Designing a minibinder for yeast ketol-acid reductoisomerase

The binder covers a stretch of short helices and loops on the N-terminal Rossmann domain of mitochondrial ketol-acid reductoisomerase (KARI) from Saccharomyces cerevisiae. This surface mixes phenylalanines and a leucine with polar side chains and glycine-rich loops. All structures and changes in binding described here come from a computer model's assessment of predicted interfaces, not from measurements.

Target sequence: VETVYERADWPREKLLDYFKNDTFALIGYGSQGYGQGLNLRDNGLNVIIGVRKDGASWKAAIEDGWVPGKNLFTVEDAIKRGSYVMNLLSDAAQSETWPAIKPLLTKGKTLYFSHGFSPVFKDLTHVEPPKDLDVILVAPKGSGRTVRSLFKEGRGINSSYAVWNDVTGKAHEKAQALAVAIGSGYVYQT

Starting binder, 65 residues in three helices: SEEERRRYYISIFRDGREYYKEQGELGEYVKIMELLMRRALEKGDYLLYRVAKRFYEETVAELNQ

Folding the sequences together gives this model.
């Protein structure tokens, strides 16, 4: 069953009100971290970046105006600060970092992915999302550069969403709202 | 069945490869495929290993062109 939602269902003021007490900890600053992160920031939402200090991603984040200690942190520090933990690391990096990430996914946080490769193969990757948190996926249908460029043009990329775990009863709404917040034009459930 | 599992693995590895290719990040796809191959062998899951190896080798060949 496919239900279609639109960015017009979530104007910026509604997004700001809906997420007013939330911090989006965006883990990883590759293609999707770049596109989604800058769109969240441009929407006026409270977004921070978590990446390894001294790496290419850290330097790229600084070039894009993320400020160490203000909205650019290490992975662990970002997770501790976030109410949404958006795991946008590559699958290999997710597997490597998961032992450090999992204990920080405390009650009340929402876990987010943009593709499901690591958790689908959790017996091999060891990335097993907690069963006591909302876990959502929002998958833009394009590269992070396209996610960013369409948003800047006043348009939106098409995205699908899925709910993998819903402990609060609100995970579908969170996924739909966040899909718009990252710059989606049309959003459909898969 | 084993045939259903094979088709499933092919579908997932193909979709995953397209995801990484679209991001310009096939090098990261190679890394995760190496991990899956190694872990599949450790568990004795030779079906998963063989399918993953196919996509791994195809991707490495593409990167070396």
């Amino acid at each position: 069953v496919e239900t279609v939602y639109e960015r017009a269902d979530w104007p910026r003021e509604k997004l700001l009100d809906y997420f007013k007490n939330d911090t989006f900890a965006l883990i990883g600053y590759g293609s999707q971290g770049y596109g989604q992160g800058l769109n969240l920031r441009d929407n006026g939402l409270n977004v921070i970046i978590g990446v390894r200090k001294d790496g290419a991603s850290w330097k790229a984040a600084i070039e894009d105006g993320w400020v160490p200690g203000k909205n650019l942190f290490t992975v662990e520090d970002a997770i501790k600060r976030g109410s949404y933990v958006m795991n946008l690391l590559s699958d290999a990096a997710q597997s490597e970092t998961w032992p450090a990430i999992k204990p920080l996914l405390t009650k009340g946080k929402t876990l987010y992915f943009s593709h499901g490769f690591s958790p689908v193969f959790k017996d091999l990757t060891h990335v097993e999302p907690p069963k006591d948190l909302d876990v959502i996926l929002v998958a833009p249908k394009g590269s992070g550069r396209t996610v960013r460029s369409l948003f800047k043009e006043g348009r939106g990329i098409n995205s699908s969403y899925a709910v993998w775990n819903d402990v609060t009863g609100k995970a579908h709404e969170k996924a739909q709202a966040l899909a718009v917040a990252i710059g989606s034009g049309y959003v459909y459930q898969t | 069945s084993e045939e259903e599992r094979r088709r499933y693995y092919i579908s997932i590895f193909r979709d995953g490869r397209e995801y990484y290719k679209e991001q310009g990040e096939l090098g990261e796809y190679v890394k995760i495929m190496e991990l899956l191959m190694r872990r599949a062998l450790e568990k004795g899951d030779y079906l998963l290993y063989r399918v993953a190896k196919r996509f791994y080798e195809e991707t490495v060949a593409e990167l070396n062109q």

Each trial mutates the working design, the best so far, and is compared with it. Mutations are always in the binder, and target residues are identified as such.

1. Q: What does Y8K+E22D+Q23R+E25D do to the starting design?

A: It brings a large predicted loss. Q23 in helix 1 had hydrogen-bonded to target S31, Q32 and the G144 backbone, and E25 in helix 2 to the target S31 backbone. Arginine may be too long for that polar site, but without a reliable modelled placement, no single mutation can be blamed.

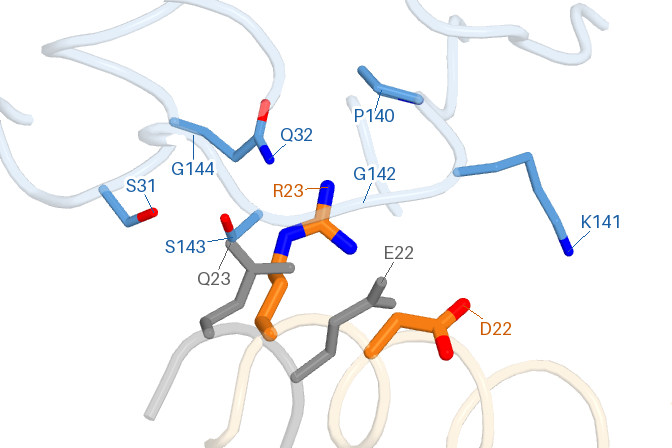
Q23R and E22D near target S31, Q32 and P140 to G144, with old side chains gray, new ones orange and target residues blue. In every panel, a dashed line is a polar contact in that particular model; the discussion ignores those that don't recur across predictions.

2. Q: How does F13M+Q23N+I32F+R39E fare?

A: It is predicted to be neutral, so the working design stays. M13 still meets target F117 and F121, and N23 keeps the glutamine's hydrogen bonds. F32 extends to target F121 and T125, while E39 gives up hydrogen bonds to target H126 and the L124 backbone. Gains and losses may cancel.

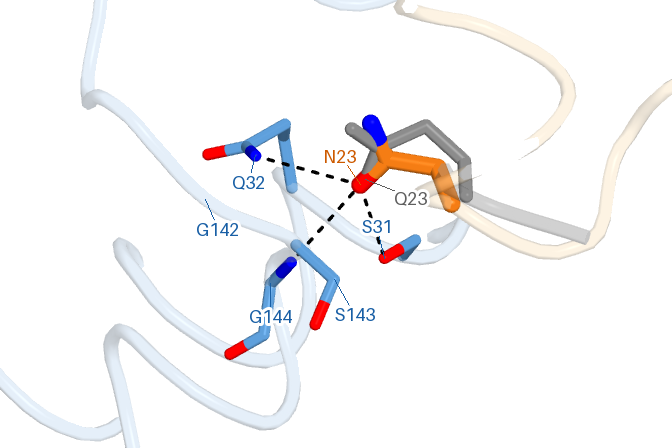
Q23N beside target S31, Q32 and G142 to G144.

3. Q: What follows from K31H in helix 2?

A: The design ranks lower. Lysine and histidine both only graze target A92, so the contacts do not explain the drop.

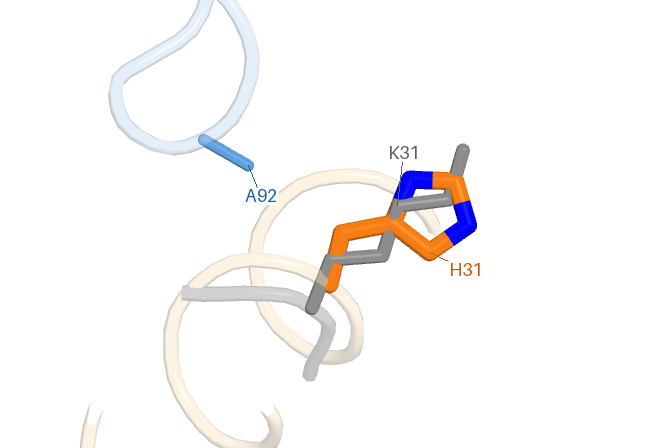
K31H near target A92.

4. Q: What is the effect of Y8L+I12R+E22D+R39A?

A: The design is expected to be a much weaker binder, and no dependable complex emerges. I12 had rested against target F117 and F121, and R39 had hydrogen-bonded to target L124 and H126. A charge on that aromatic patch could be costly, as could removing the R39 side chain, but neither is tested alone.

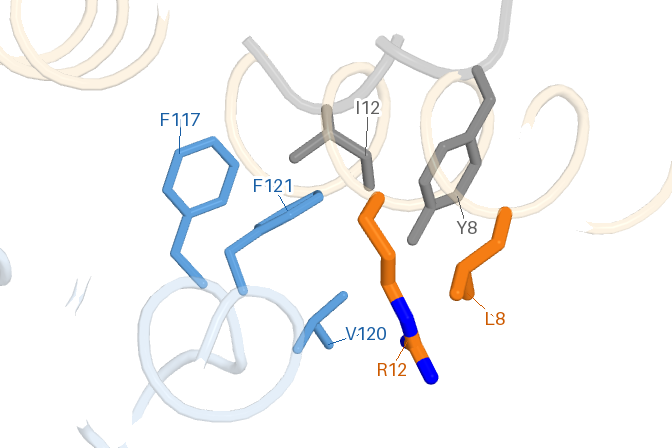
I12R and Y8L near target F117, V120 and F121.

5. Q: How does Y19I in helix 1 compare?

A: It is a predicted loss. The tyrosine lay against target H115, whereas isoleucine meets target A139. Binder E22 gains a salt bridge to target K141, but Q23 loses its hydrogen bonds to target S31 and Q32. The ring may help hold this end of the helix in position.

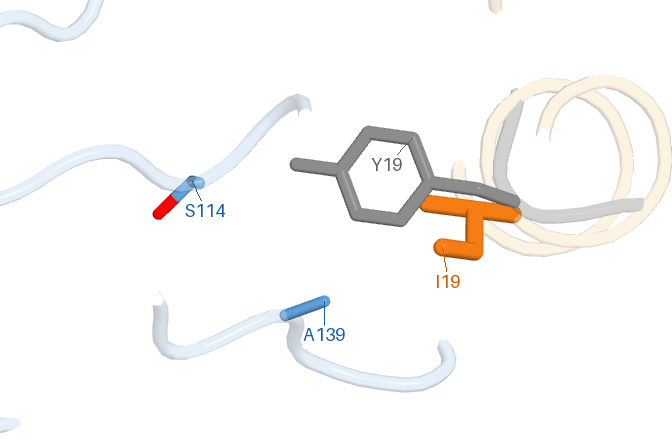
Y19I with target S114 and A139, the old binder overlaid on the new pose.

6. Q: What happens with F13L+E25G+L35I+R39S?

A: It ranks far lower, and the model cannot place it with confidence. F13 had contacted target F117 and F121, E25 and R39 had supplied hydrogen bonds, and L35 was marginal. Glycine and isoleucine could also weaken helix 2, so the cause remains open.

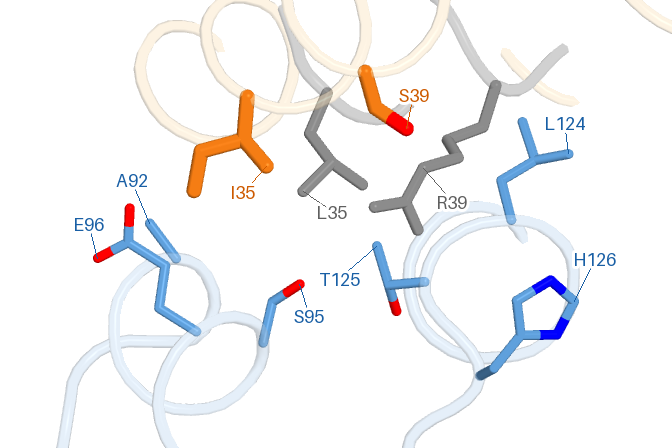
L35I and R39S near target A92, S95, E96 and L124 to H126.

7. Q: What does I32F in helix 2 do by itself?

A: It is predicted to be beneficial and is carried forward. Phenylalanine keeps the isoleucine's contacts with target D91, A92 and F117 and adds S118 and T125. Binder Y29 replaces L36 against target F117. The larger, flat side chain probably fills this space more completely.

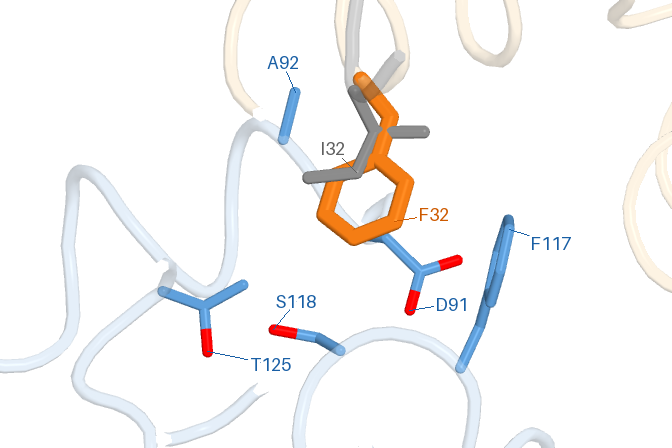
I32F among target D91, A92, F117, S118 and T125.

8. Q: What comes of Y8F+I12H+Q23N in helix 1?

A: The design is expected to be a stronger binder and becomes the working design. Y8 only brushed target V120, while F8 lies against V120 and F121. Position 12 shifts from target F117 toward V120, keeping F121, and N23 preserves the hydrogen bonds. Binder R39 gains one to target S95. Better coverage of the hydrophobic patch may help, though the mutations share the credit.

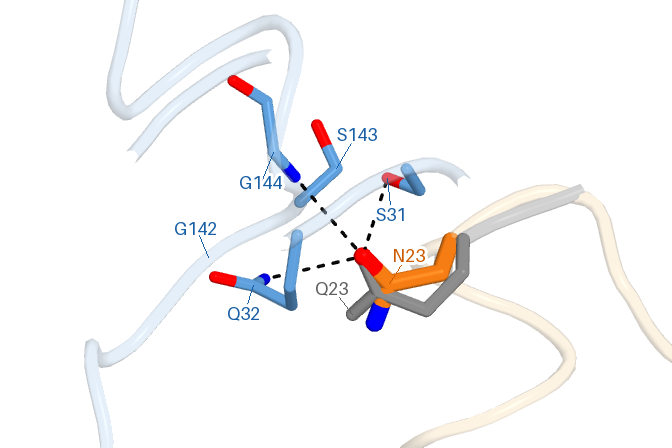
Q23N next to target S31, Q32 and G142 to G144.

9. Q: Where does E25A rank?

A: It ranks lower. Glutamate rested against target S31 and hydrogen-bonded to its backbone, while alanine keeps no lasting contact. This suggests that the polar link is useful.

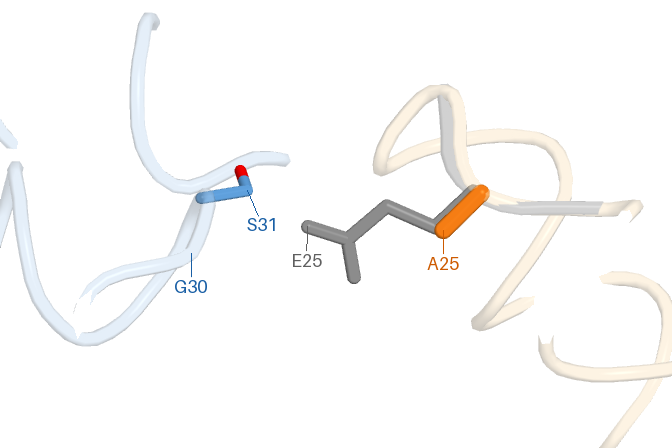
E25A near target G30 and S31.

10. Q: How does Y9V+F13M+E22M+E28D change the prediction?

A: It gives a predicted gain, and all four mutations are kept. V9 still touches target F121, and M13 both F117 and F121. M22 retains target G142 but leaves S143, and D28 touches target S90 without the former hydrogen bond. Binder Y20, L35 and L36 gain contacts with target F117, A92 and F121 respectively. Closer seating may outweigh the lost contacts, but no mutation is isolated.

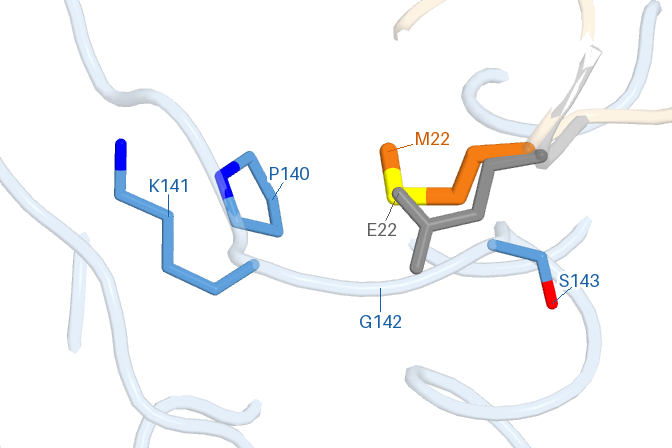
E22M beside target P140 to S143.

11. Q: What is the result of H12Q+G16A+R39E?

A: It is predicted to be deleterious. Q12 keeps target V120 and F121, and A16 reaches target F117, but E39 loses the hydrogen bonds to target S95 and the L124 backbone. Binder M13 also leaves target F117, and Y20 draws back from target D91 and H115. The added methyl may crowd its neighbours, though the effects are entangled.

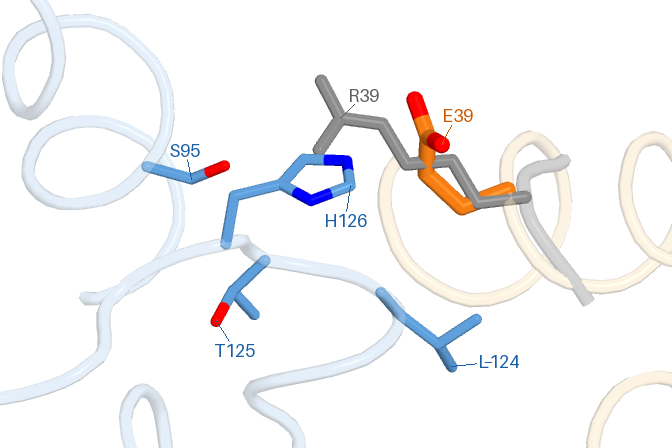
R39E near target S95 and L124 to H126.

12. Q: How does M22I+F32Y+L48F perform?

A: It ranks far lower. I22, and F48 in helix 3, keep their predecessors' partners. Y32 gains a hydrogen bond to the target F117 backbone but loses target A92 and S118. Its hydroxyl may displace the ring from a snug site, although the other mutations could contribute.

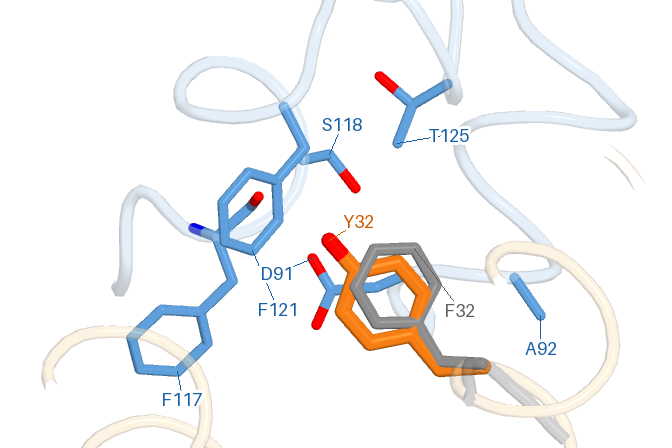
F32Y among target D91, A92, F117, S118, F121 and T125.

13. Q: What about H12Q+K31A+R39E?

A: The design is expected to be a weaker binder. Positions 12 and 31 keep their contacts, while E39 again lacks the arginine's hydrogen bonds and binder K43 loses its bond to the target D123 backbone. Glutamate may be unwelcome near that acidic residue. However, H12Q is also shared with trial 11, and R39E was part of the neutral trial 2.

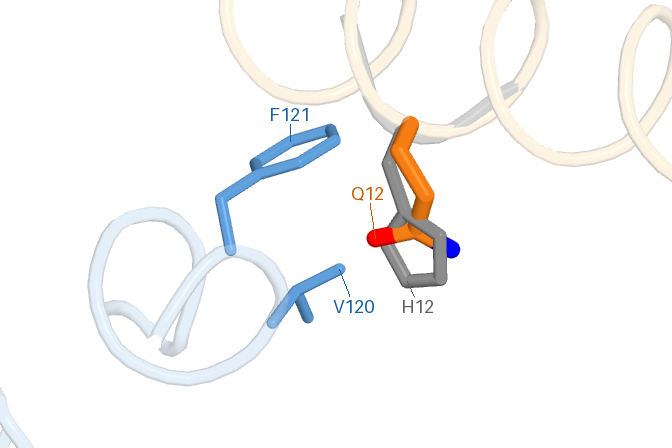
H12Q beside target V120 and F121.

14. Q: What does M13A in helix 1 do?

A: It produces a predicted loss. Methionine spanned target F117 and F121, whereas alanine scarcely reaches F117. Binder F32 also loses target S118. The aromatic pair seems to need a sizeable nonpolar partner here.

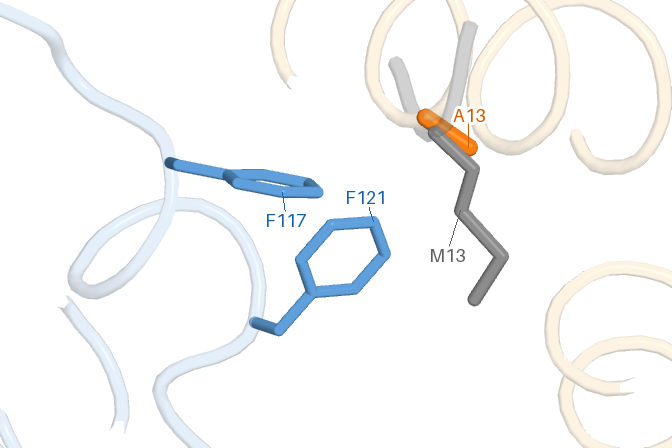
M13A facing target F117 and F121.

15. Q: How does F32W compare?

A: It is predicted to be strongly deleterious. Tryptophan keeps target D91 and F117 and reaches F121, but loses A92, S118 and T125. Binder M13 and Y20 also leave target F117. The double ring is probably too bulky for the space that phenylalanine fills.

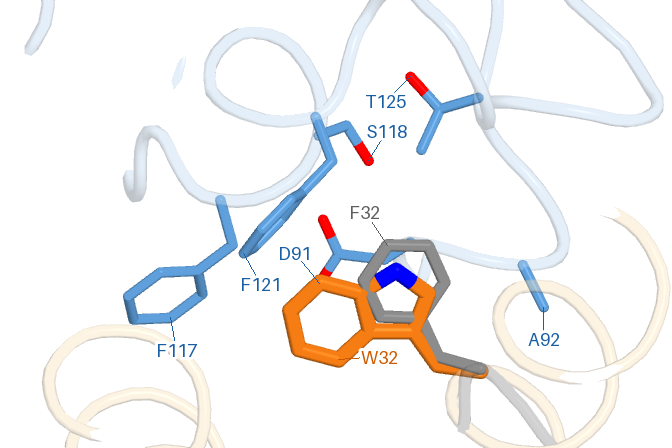
F32W among target D91, A92, F117, S118, F121 and T125.

16. Q: What is the outcome of F8Y+Y20L+L48Q?

A: It ranks about level and is not adopted. Y8 still meets target V120. L20 keeps target H115 and F117 but forfeits the hydrogen bonds to D91, while Q48 trades contact with target F121 for a hydrogen bond to D123. Either the changes offset each other or the bonds to D91 matter little.

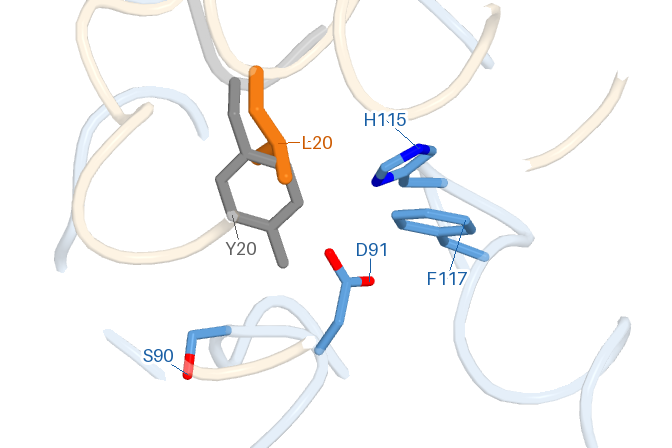
Y20L near target S90, D91, H115 and F117.

17. Q: What happens with Y29I in helix 2?

A: The predicted loss is large. Isoleucine still touches target F117, but binder Y20 and M33 lose that residue, and L35 loses target A92. The tyrosine ring may brace the surrounding side chains against the target.

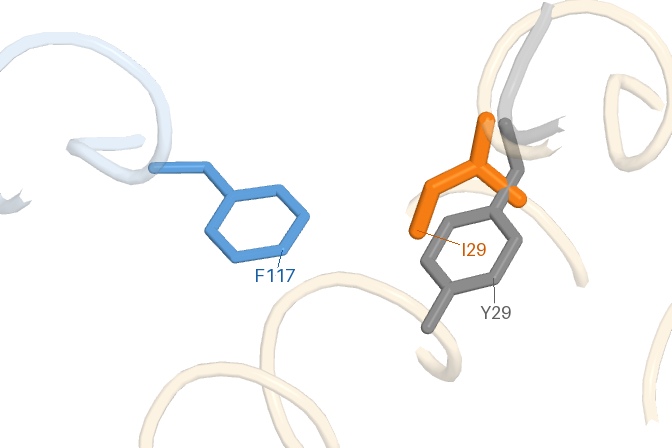
Y29I beside target F117.

The best design is the one from trial 10, carrying Y8F+Y9V+I12H+F13M+E22M+Q23N+E28D+I32F. It ranks far higher than the start, with a confidently predicted interface.

Final binder sequence: SEEERRRFVISHMRDGREYYKMNGELGDYVKFMELLMRRALEKGDYLLYRVAKRFYEETVAELNQ

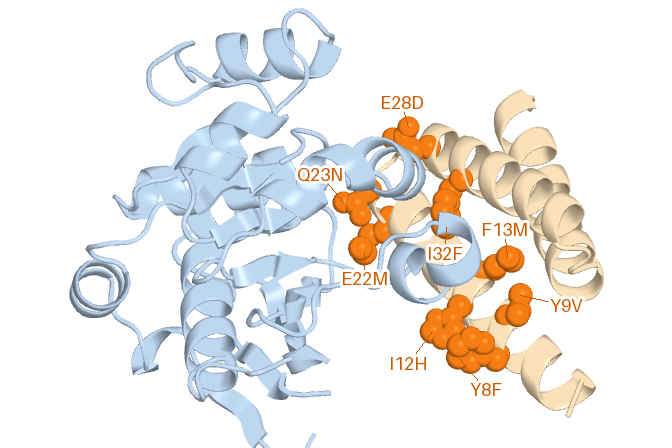
The final complex, with the target pale blue, the binder pale orange and side chains that differ from the start as orange spheres.

The predictions favor a binder that surrounds target F117 and F121 with nonpolar side chains. The clearest preference is phenylalanine at binder position 32, which outranks both isoleucine and tryptophan; tyrosine there appears only in a losing combination. Position 13 suits a substantial hydrophobic residue such as methionine or phenylalanine, and positions 19 and 29 favor tyrosine over isoleucine. Binder F8, V9, H12, L36 and L48 extend the cover across target V120, F121 and L124, though their individual worth is untested.

Around this core, the predictions favor glutamate at binder position 25 for the target S31 backbone and, less certainly, an amide at 23 for target S31 and Q32 and arginine at 39 for target S95 and L124. They argue against alanine at 13 or 25, histidine at 31 and excess bulk at 32. Arginine at 12 or 23 is suspect, but is seen only alongside other mutations.